Reading the interface of a minibinder, one substitution at a time

The starting design is a helical minibinder of 66 residues that finds no well-defined position on its target, the periplasmic bifunctional UDP-sugar hydrolase/5'-nucleotidase of Gammaproteobacteria. Every complex described here is computed, so the binding outcomes are predictions rather than measurements.

The target sequence, which may be a single domain of the enzyme: MNGLLEGDRSKVRFVQTNMGRVILAAQIARTGADFGVMSGGGIRDSIESGDITYKSVLRVQPFGNIVVYADMSGKEVIDYLTAVAQMKPDSGAYPQFANVSFVAKEGKLTDLKIKGEPIDPAKTYRMATLSFNATGGDGYPRIDNKPGYVNTGFIDAEVLKEFIQQNSPLDAAAFAPKGEVSWL

The starting binder: GEDLDRDWTIYEVARAIFQEARRHGIELSYDDIYRLAPALFERARRGEGVDDLEEVRLAEAERRAR

A model of the two together, with the target as the first chain:
């Protein structure tokens, strides 16, 4: 691991973080998803520069949460992200994103893009997330009762560990947020 | 080391609480689960029962309401 993956509660509940990016990149890679979402309260520690141990990963994601995905229309994605974007800072519900960009203003999303492309309401997109949020945790919209939902059975910490190992040495700076999401 | 083994045990308890709460439809936040895990680990280490997650949840909710 080169550099710091920022997972402190004073960050993951307020701003996008490279830790959120790495966690969601790992989930996207495992599921073939287009984008990823999770609540920041699920990130429990940072990973510092140096050798990564399984204990380092378990400190970040200790709960045995399950990686899930949902195939959703673009309209459903717009509705979901509109609700999630209203989750307030300084709470465990503040969202972390990967492959999503938008500007949120007055409860609406503008310039919403998935993987850099404007969202098409009629296209099918795959969202990766964790079972906690998918079942309504942190007040997130439930998706576990809809067509297109898949519980993969893959444990979050194991998916993260595998991703870091497969991309070793992982460069934390390469996952730095670049202002993809903003609130006006 | 032995502290590392203790740390793993606490993580195992946190995972167990998380899974049990979800299994029974008990709404605990990530913060609630992580806060409860050390107390339940210490009770188990002393040989005390940790059978009633709902009782622990209710006691904690009452304490937070103060």
């Amino acid at each position: 691991m080169n550099g710091l993956l920022e997972g402190d509660r004073s960050k993951v509940r307020f701003v996008q973080t490279n830790m959120g990016r790495v966690i969601l990149a790992a989930q996207i890679a495992r599921t073939g998803a287009d984008f990823g979402v999770m609540s920041g309260g699920g990130i429990r520690d940072s990973i510092e520069s140096g050798d990564i141990t399984y204990k380092s990963v378990l400190r970040v994601q200790p709960f045995g949460n399950i990686v899930v995905y949902a195939d959703m229309s673009g309209k459903e994605v717009i509705d979901y992200l509109t609700a999630v974007a209203q989750m307030k800072p300084d709470s465990g519900a503040y969202p972390q994103f990967a492959n999503v960009s938008f500007v949120a203003k007055e409860g609406k999303l503008t310039d919403l893009k998935i993987k850099g492309e404007p969202i098409d309401p009629a296209k099918t997109y795959r969202m990766a997330t964790l079972s906690f949020n998918a079942t309504g945790g942190d007040g997130y919209p439930r998706i576990d009762n809809k067509p297109g939902y898949v519980n993969t059975g893959f444990i979050d910490a194991e998916v993260l560990k595998e991703f870091i190992q497969q991309n070793s040495p992982l460069d934390a700076a390469a996952f730095a947020p670049k202002g993809e999401v903003s609130w006006l | 080391g032995e502290d590392l083994d203790r740390d793993w045990t606490i993580y195992e308890v946190a995972r167990a609480i998380f899974q049990e709460a979800r299994r029974h439809g008990i709404e605990l936040s990530y913060d609630d689960i992580y806060r409860l895990a050390p107390a339940l680990f210490e009770r188990a280490r002393r040989g005390e029962g940790v059978d009633d997650l709902e009782e622990v949840r209710l006691a904690e909710a009452e304490r937070r309401a103060r």

Each mutant makes one substitution in the baseline, meaning the best design so far, and is compared with it.

Is Asp7 to Ala a neutral change as far as binding goes? No, it is predicted to be detrimental. The substitution removes a negative charge from a binder loop, but neither version docks reliably, so no contact can explain the loss. Asp7 stays.

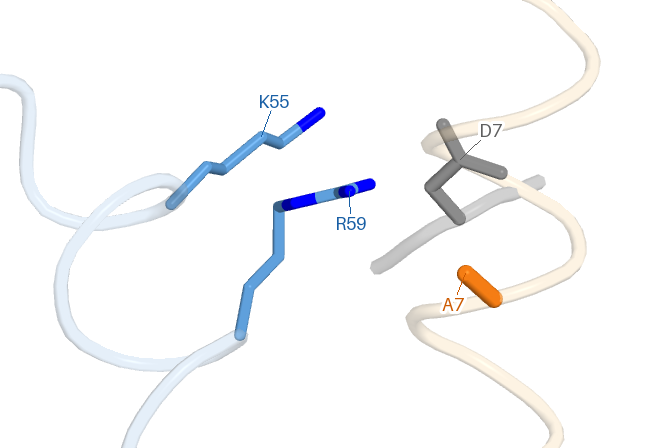
Asp7 to Ala near target Lys55 and Arg59, with the old side chain in gray, the new one in orange and target residues in blue. Dashes in these pictures mark polar contacts in a single prediction; the text counts only contacts that most of the models share.

How does Phe18 to Trp change affinity for the target? The prediction is that it falls. A larger aromatic group enters the binder's first helix, and the binder's placement remains too uncertain to say why this costs anything.

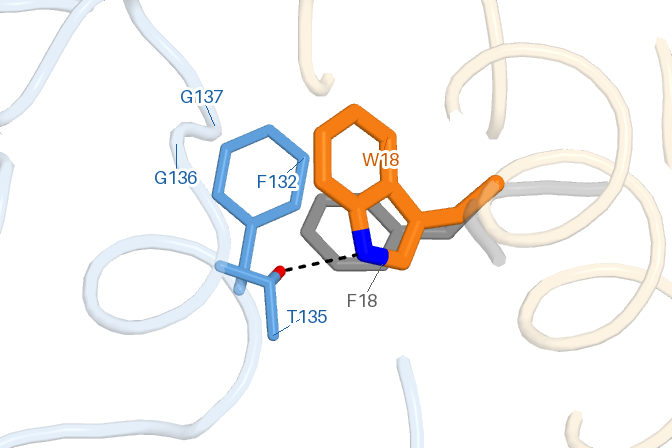
Phe18 to Trp, with the old binder laid onto the new pose, near target Phe132, Thr135, Gly136 and Gly137.

Is the Leu4 to Gln mutant expected to keep, gain or lose binding? It is expected to keep about the same level. A hydrophobic loop residue becomes polar, the binder still has no settled position, and the baseline is unchanged.

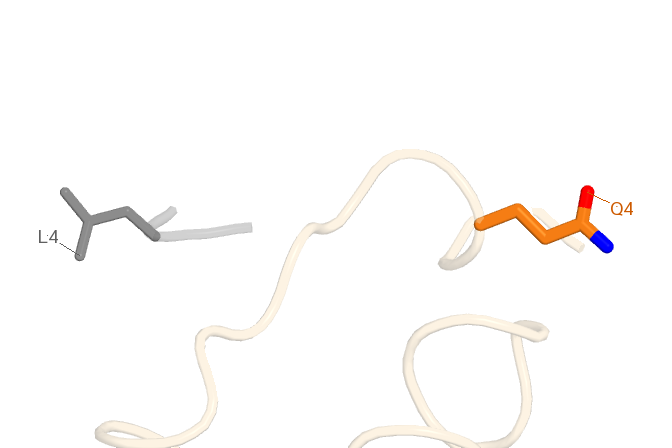
Leu4 to Gln, with the binders overlaid and no target residue close enough to draw.

How does Tyr11 to Glu alter the interaction between binder and target? The modelled interaction is diminished. An acid replaces an aromatic ring in the first helix, but neither can be assigned a dependable partner on the target. The baseline keeps Tyr11.

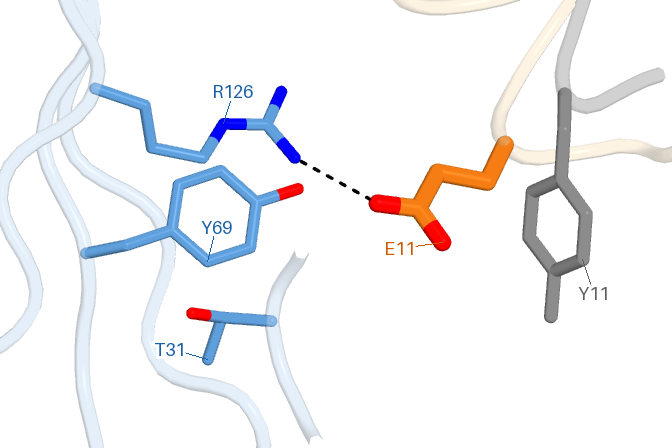
Tyr11 to Glu, with the binders overlaid, near target Thr31, Tyr69 and Arg126.

Does Phe18 to Tyr reduce the binder's affinity? Yes, predicted affinity decreases. The only addition is a hydroxyl on the ring. Such a group is costly to bury without a hydrogen-bond partner, though with both placements uncertain the cause here remains open.

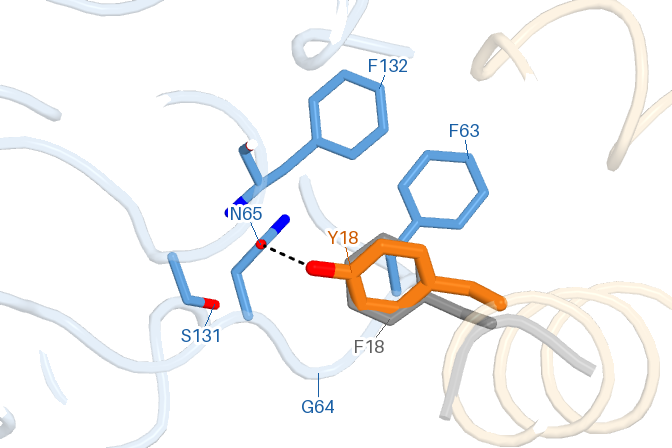
Phe18 to Tyr near target Phe63, Gly64, Asn65, Ser131 and Phe132.

Is Tyr34 to Asp neutral for binding? No, it is predicted to be highly beneficial. The binder now takes a well-defined position, with Asp34 in its second helix forming salt bridges to target Arg9, Arg13 and Arg44. A compact carboxylate complements this positive cluster as a bulky, neutral tyrosine cannot, and probably anchors the binder. This mutant becomes the baseline.

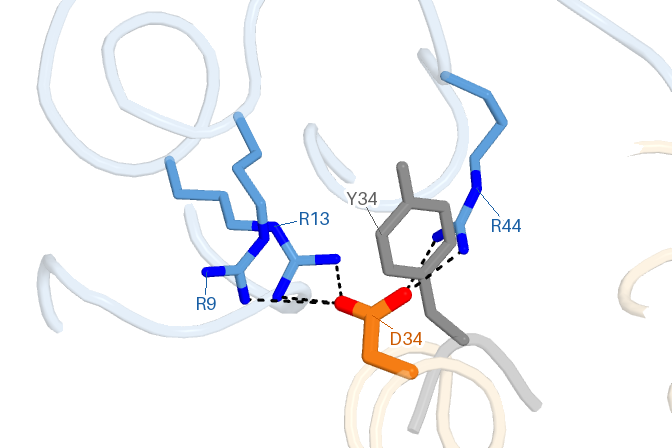
Tyr34 to Asp, with the binders overlaid, near target Arg9, Arg13 and Arg44.

What does Ile33 to Thr do to affinity? It lowers the computed affinity. Ile33, in the binder's second helix, only grazes target Arg44 and Phe63, whereas threonine rests against Phe63. The contacts alone do not explain the loss. Threonine may be too polar beside that ring, or less favorable in a helix, and Ile33 stays.

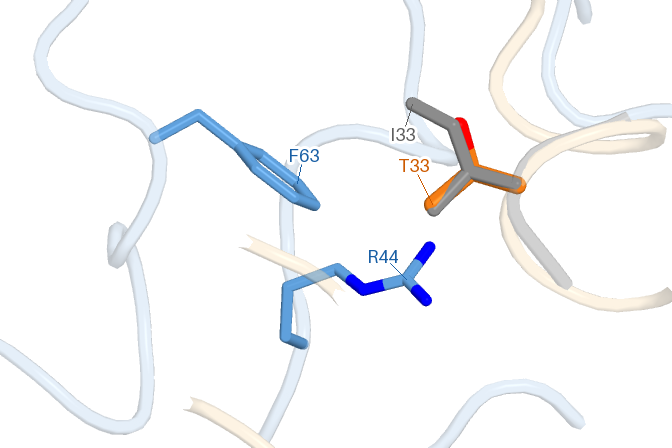
Ile33 to Thr beside target Arg44 and Phe63.

Should we expect the Arg22 to Leu mutant to keep, gain or lose binding? It is predicted to lose a great deal. Arg22, in the binder's first helix, makes only glancing contact with target Phe63 and Gly64, yet with leucine the binder no longer docks reliably. So light a contact does not account for so large an effect, and the substitution is dropped.

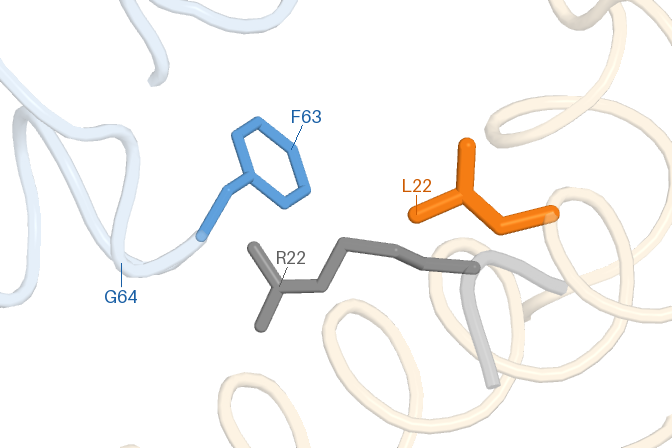
Arg22 to Leu near target Phe63 and Gly64.

How does Phe18 to Trp alter the interaction now that the binder carries Asp34? The predicted interaction is greatly diminished. In this baseline Phe18 nestles against target Phe63 and Phe132, and with tryptophan the defined placement is lost. Together with the earlier tryptophan and tyrosine mutants, this suggests a spot that suits a plain phenyl ring and has little room for more.

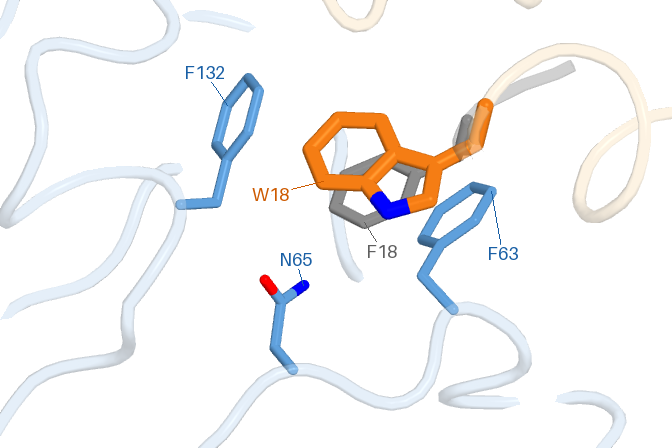
Phe18 to Trp beside target Phe63, Asn65 and Phe132.

Does Tyr11 to Glu reduce affinity when the binder carries Asp34? No, predicted affinity increases. Tyrosine lies against target Arg44, Asp45 and Arg59 and hydrogen-bonds to Asp45, while glutamate trades these contacts for a salt bridge to Arg44. Elsewhere, binder Glu27 and Ser29 settle against target Gly136 and Asp138 respectively, and binder Ala14 eases away from target Phe63.

The same substitution fares worse in the starting design, which suggests that the charge pair pays only once the binder is anchored. Glu11 joins the baseline.

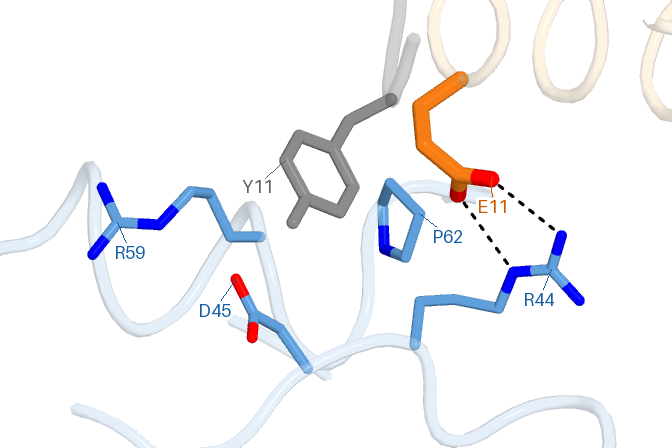
Tyr11 to Glu near target Arg44, Asp45, Arg59 and Pro62.

Is Glu11 to Arg a neutral change for binding? Yes, it is predicted to be about neutral. The salt bridge to target Arg44 gives way to one with target Asp45, although the new arginine also sits near the like charge of target Arg59. This patch offers both signs of charge, which may be why either residue serves. Glu11 stays.

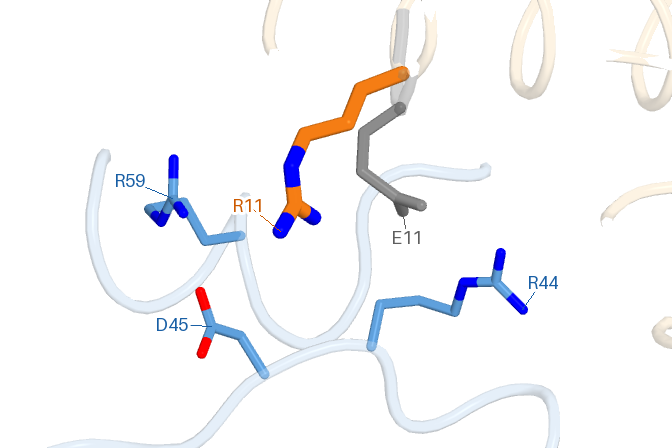
Glu11 to Arg near target Arg44, Asp45 and Arg59.

How does Asp32 to Glu change affinity? Modelled affinity stays about the same. Neither acid holds a lasting contact with the target from this position in the second helix. Binder Arg15 loses its hydrogen bond to the backbone of target Pro62 at no evident cost, and the baseline keeps Asp32.

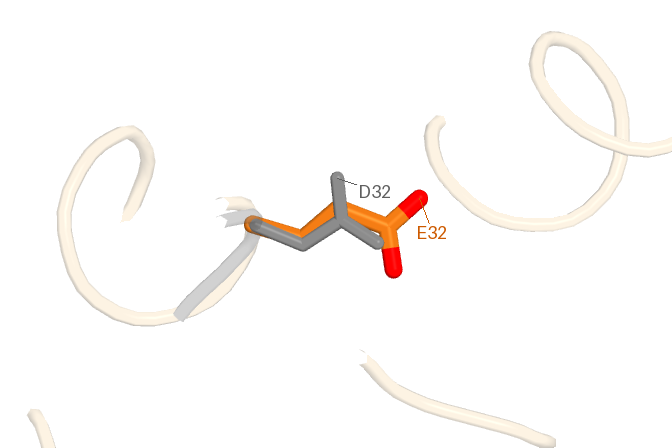
Asp32 to Glu, with no target residue close enough to draw.

Will the Tyr30 to Phe mutant keep, gain or lose binding? It is expected to keep it. From the second helix, either ring lies against target Gly41, Gly42, Phe63 and Phe132, and the backbone hydrogen bond to target Asp138 persists. The hydrogen bond to target Asn65 disappears with the hydroxyl, while binder Arg15 gains contact with Phe63 and binder Phe18 with Asn65. The ring seems to matter more than its hydroxyl. Tyr30 stays.

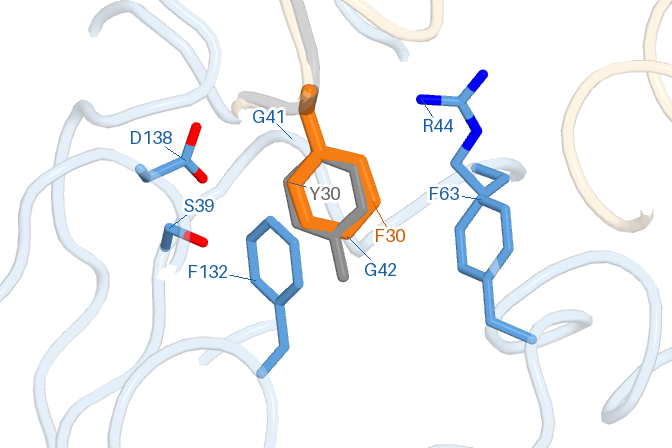
Tyr30 to Phe among target residues including Gly41, Gly42, Phe63, Phe132 and Asp138.

What does Ala14 to Gln do to the interaction? The computed interaction is diminished. Alanine, in the first helix, just brushes target Arg44 and Phe63. Glutamine reaches out to hydrogen-bond with Arg44, but binder Glu11 loses its salt bridge to that same arginine. The new contact appears to displace a more valuable one, and Ala14 is retained.

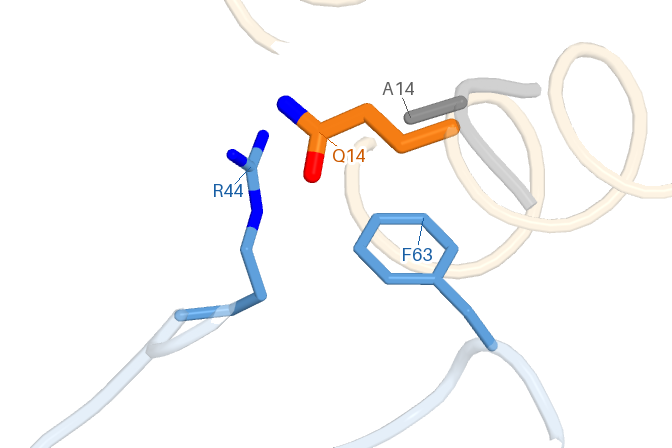
Ala14 to Gln beside target Arg44 and Phe63.

Does Asp34 to Val reduce the binder's affinity? Yes, predicted affinity drops sharply. Valine cannot make the salt bridges to target Arg9, Arg13 and Arg44, and the binder's placement becomes uncertain, as it is with tyrosine here. Since a small uncharged residue and a large one both fare poorly, the negative charge is probably what counts. Asp34 stays.

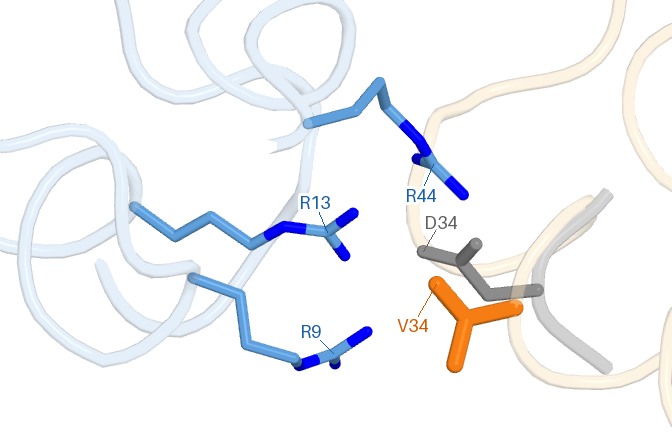
Asp34 to Val, with the mutant laid onto the baseline's pose, near target Arg9, Arg13 and Arg44.

Is Arg22 to Val neutral as far as binding goes? Yes, it is computed to be roughly neutral. In this baseline arginine hydrogen-bonds to the backbone of target Gly64, while valine makes no persistent contact, so that bond seems dispensable. The contrast with leucine could reflect side-chain shape or the arrival of binder Glu11 in between, and the contacts do not settle which. Arg22 is kept.

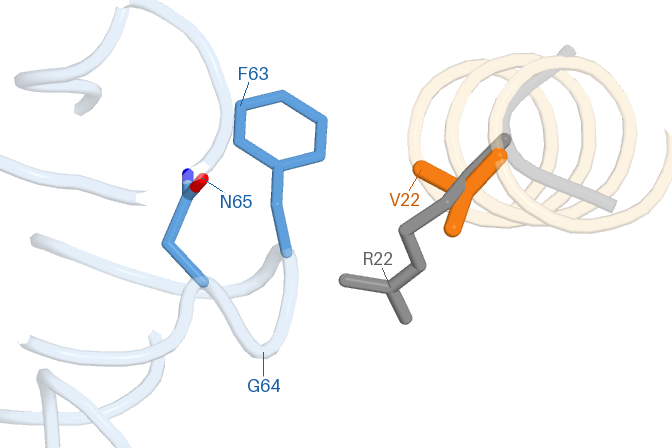
Arg22 to Val near target Phe63, Gly64 and Asn65.

How does Arg15 to Glu change affinity for the target? It is predicted to leave it about unchanged. Arginine, in the first helix, leans on target Pro62 and hydrogen-bonds to its backbone, whereas glutamate rests on target Phe63. Binder Gln19 gains a hydrogen bond to the Phe63 backbone, and binder Glu27 loses contact with target Gly136. The gains and losses may cancel, and Arg15 stays.

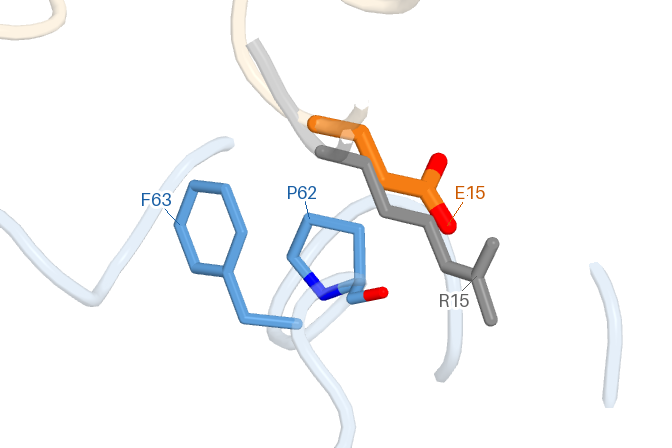
Arg15 to Glu beside target Pro62 and Phe63.

Is the Asp52 to Leu mutant expected to keep, gain or lose binding? It is expected to gain. Neither residue, in the binder's third helix, stays in contact with the target, though binder Arg15 now rests against target Phe63. Leucine favors helices more than aspartate does and may steady the fold, but the contacts give no direct explanation. Leu52 is carried forward.

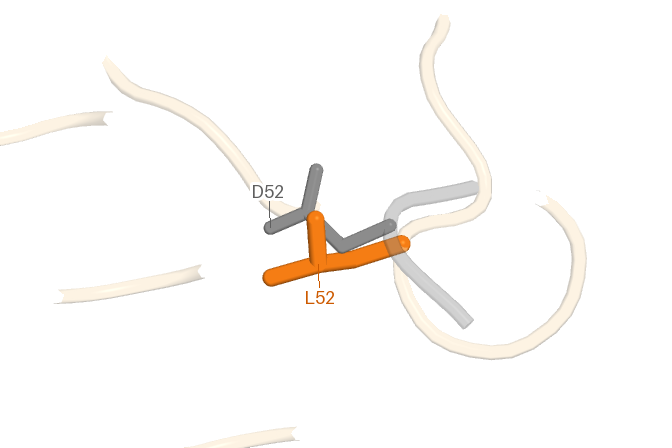
Asp52 to Leu, with no target residue close enough to draw.

The best design overall combines Tyr34 to Asp, Tyr11 to Glu and Asp52 to Leu. It has a well-defined modelled interface and is predicted to bind far better than the start.

Its sequence: GEDLDRDWTIEEVARAIFQEARRHGIELSYDDIDRLAPALFERARRGEGVDLLEEVRLAEAERRAR

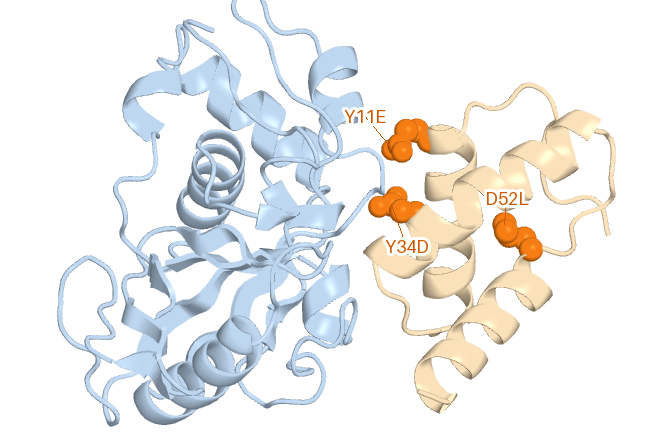
The whole final complex, with the target in pale blue, the binder in pale orange and binder Glu11, Asp34 and Leu52 as orange spheres.

Against this target, the predictions favor acidic side chains facing the arginine cluster. The clearest need is at binder position 34, where aspartate pairs with target Arg13 and Arg44 in the final complex. At position 11, glutamate pairs with Arg44, though an arginine reaching target Asp45 does about as well. Binder Asp31, which is never varied, adds a salt bridge to Arg13 and hydrogen bonds to target Ser91 and the Gly92 backbone.

They also favor aromatic rings against target Phe63 and Phe132, with phenylalanine at binder position 18 and either tyrosine or phenylalanine at 30. Alongside, the binder loop from Glu27 to Ser29 lies against target Gly136 and Asp138, with a backbone hydrogen bond from binder Leu28 to Asp138. Binder position 15 tolerates a charge reversal, and away from the interface leucine is preferred over aspartate at 52.

The binder substitutions that the predictions disfavor at the interface are uncharged residues at 34, rings larger or more polar than phenylalanine at 18, threonine at 33, and a longer side chain at 14 that competes for target Arg44. Position 22 calls for caution, since valine is tolerated in one baseline while leucine is very costly in another.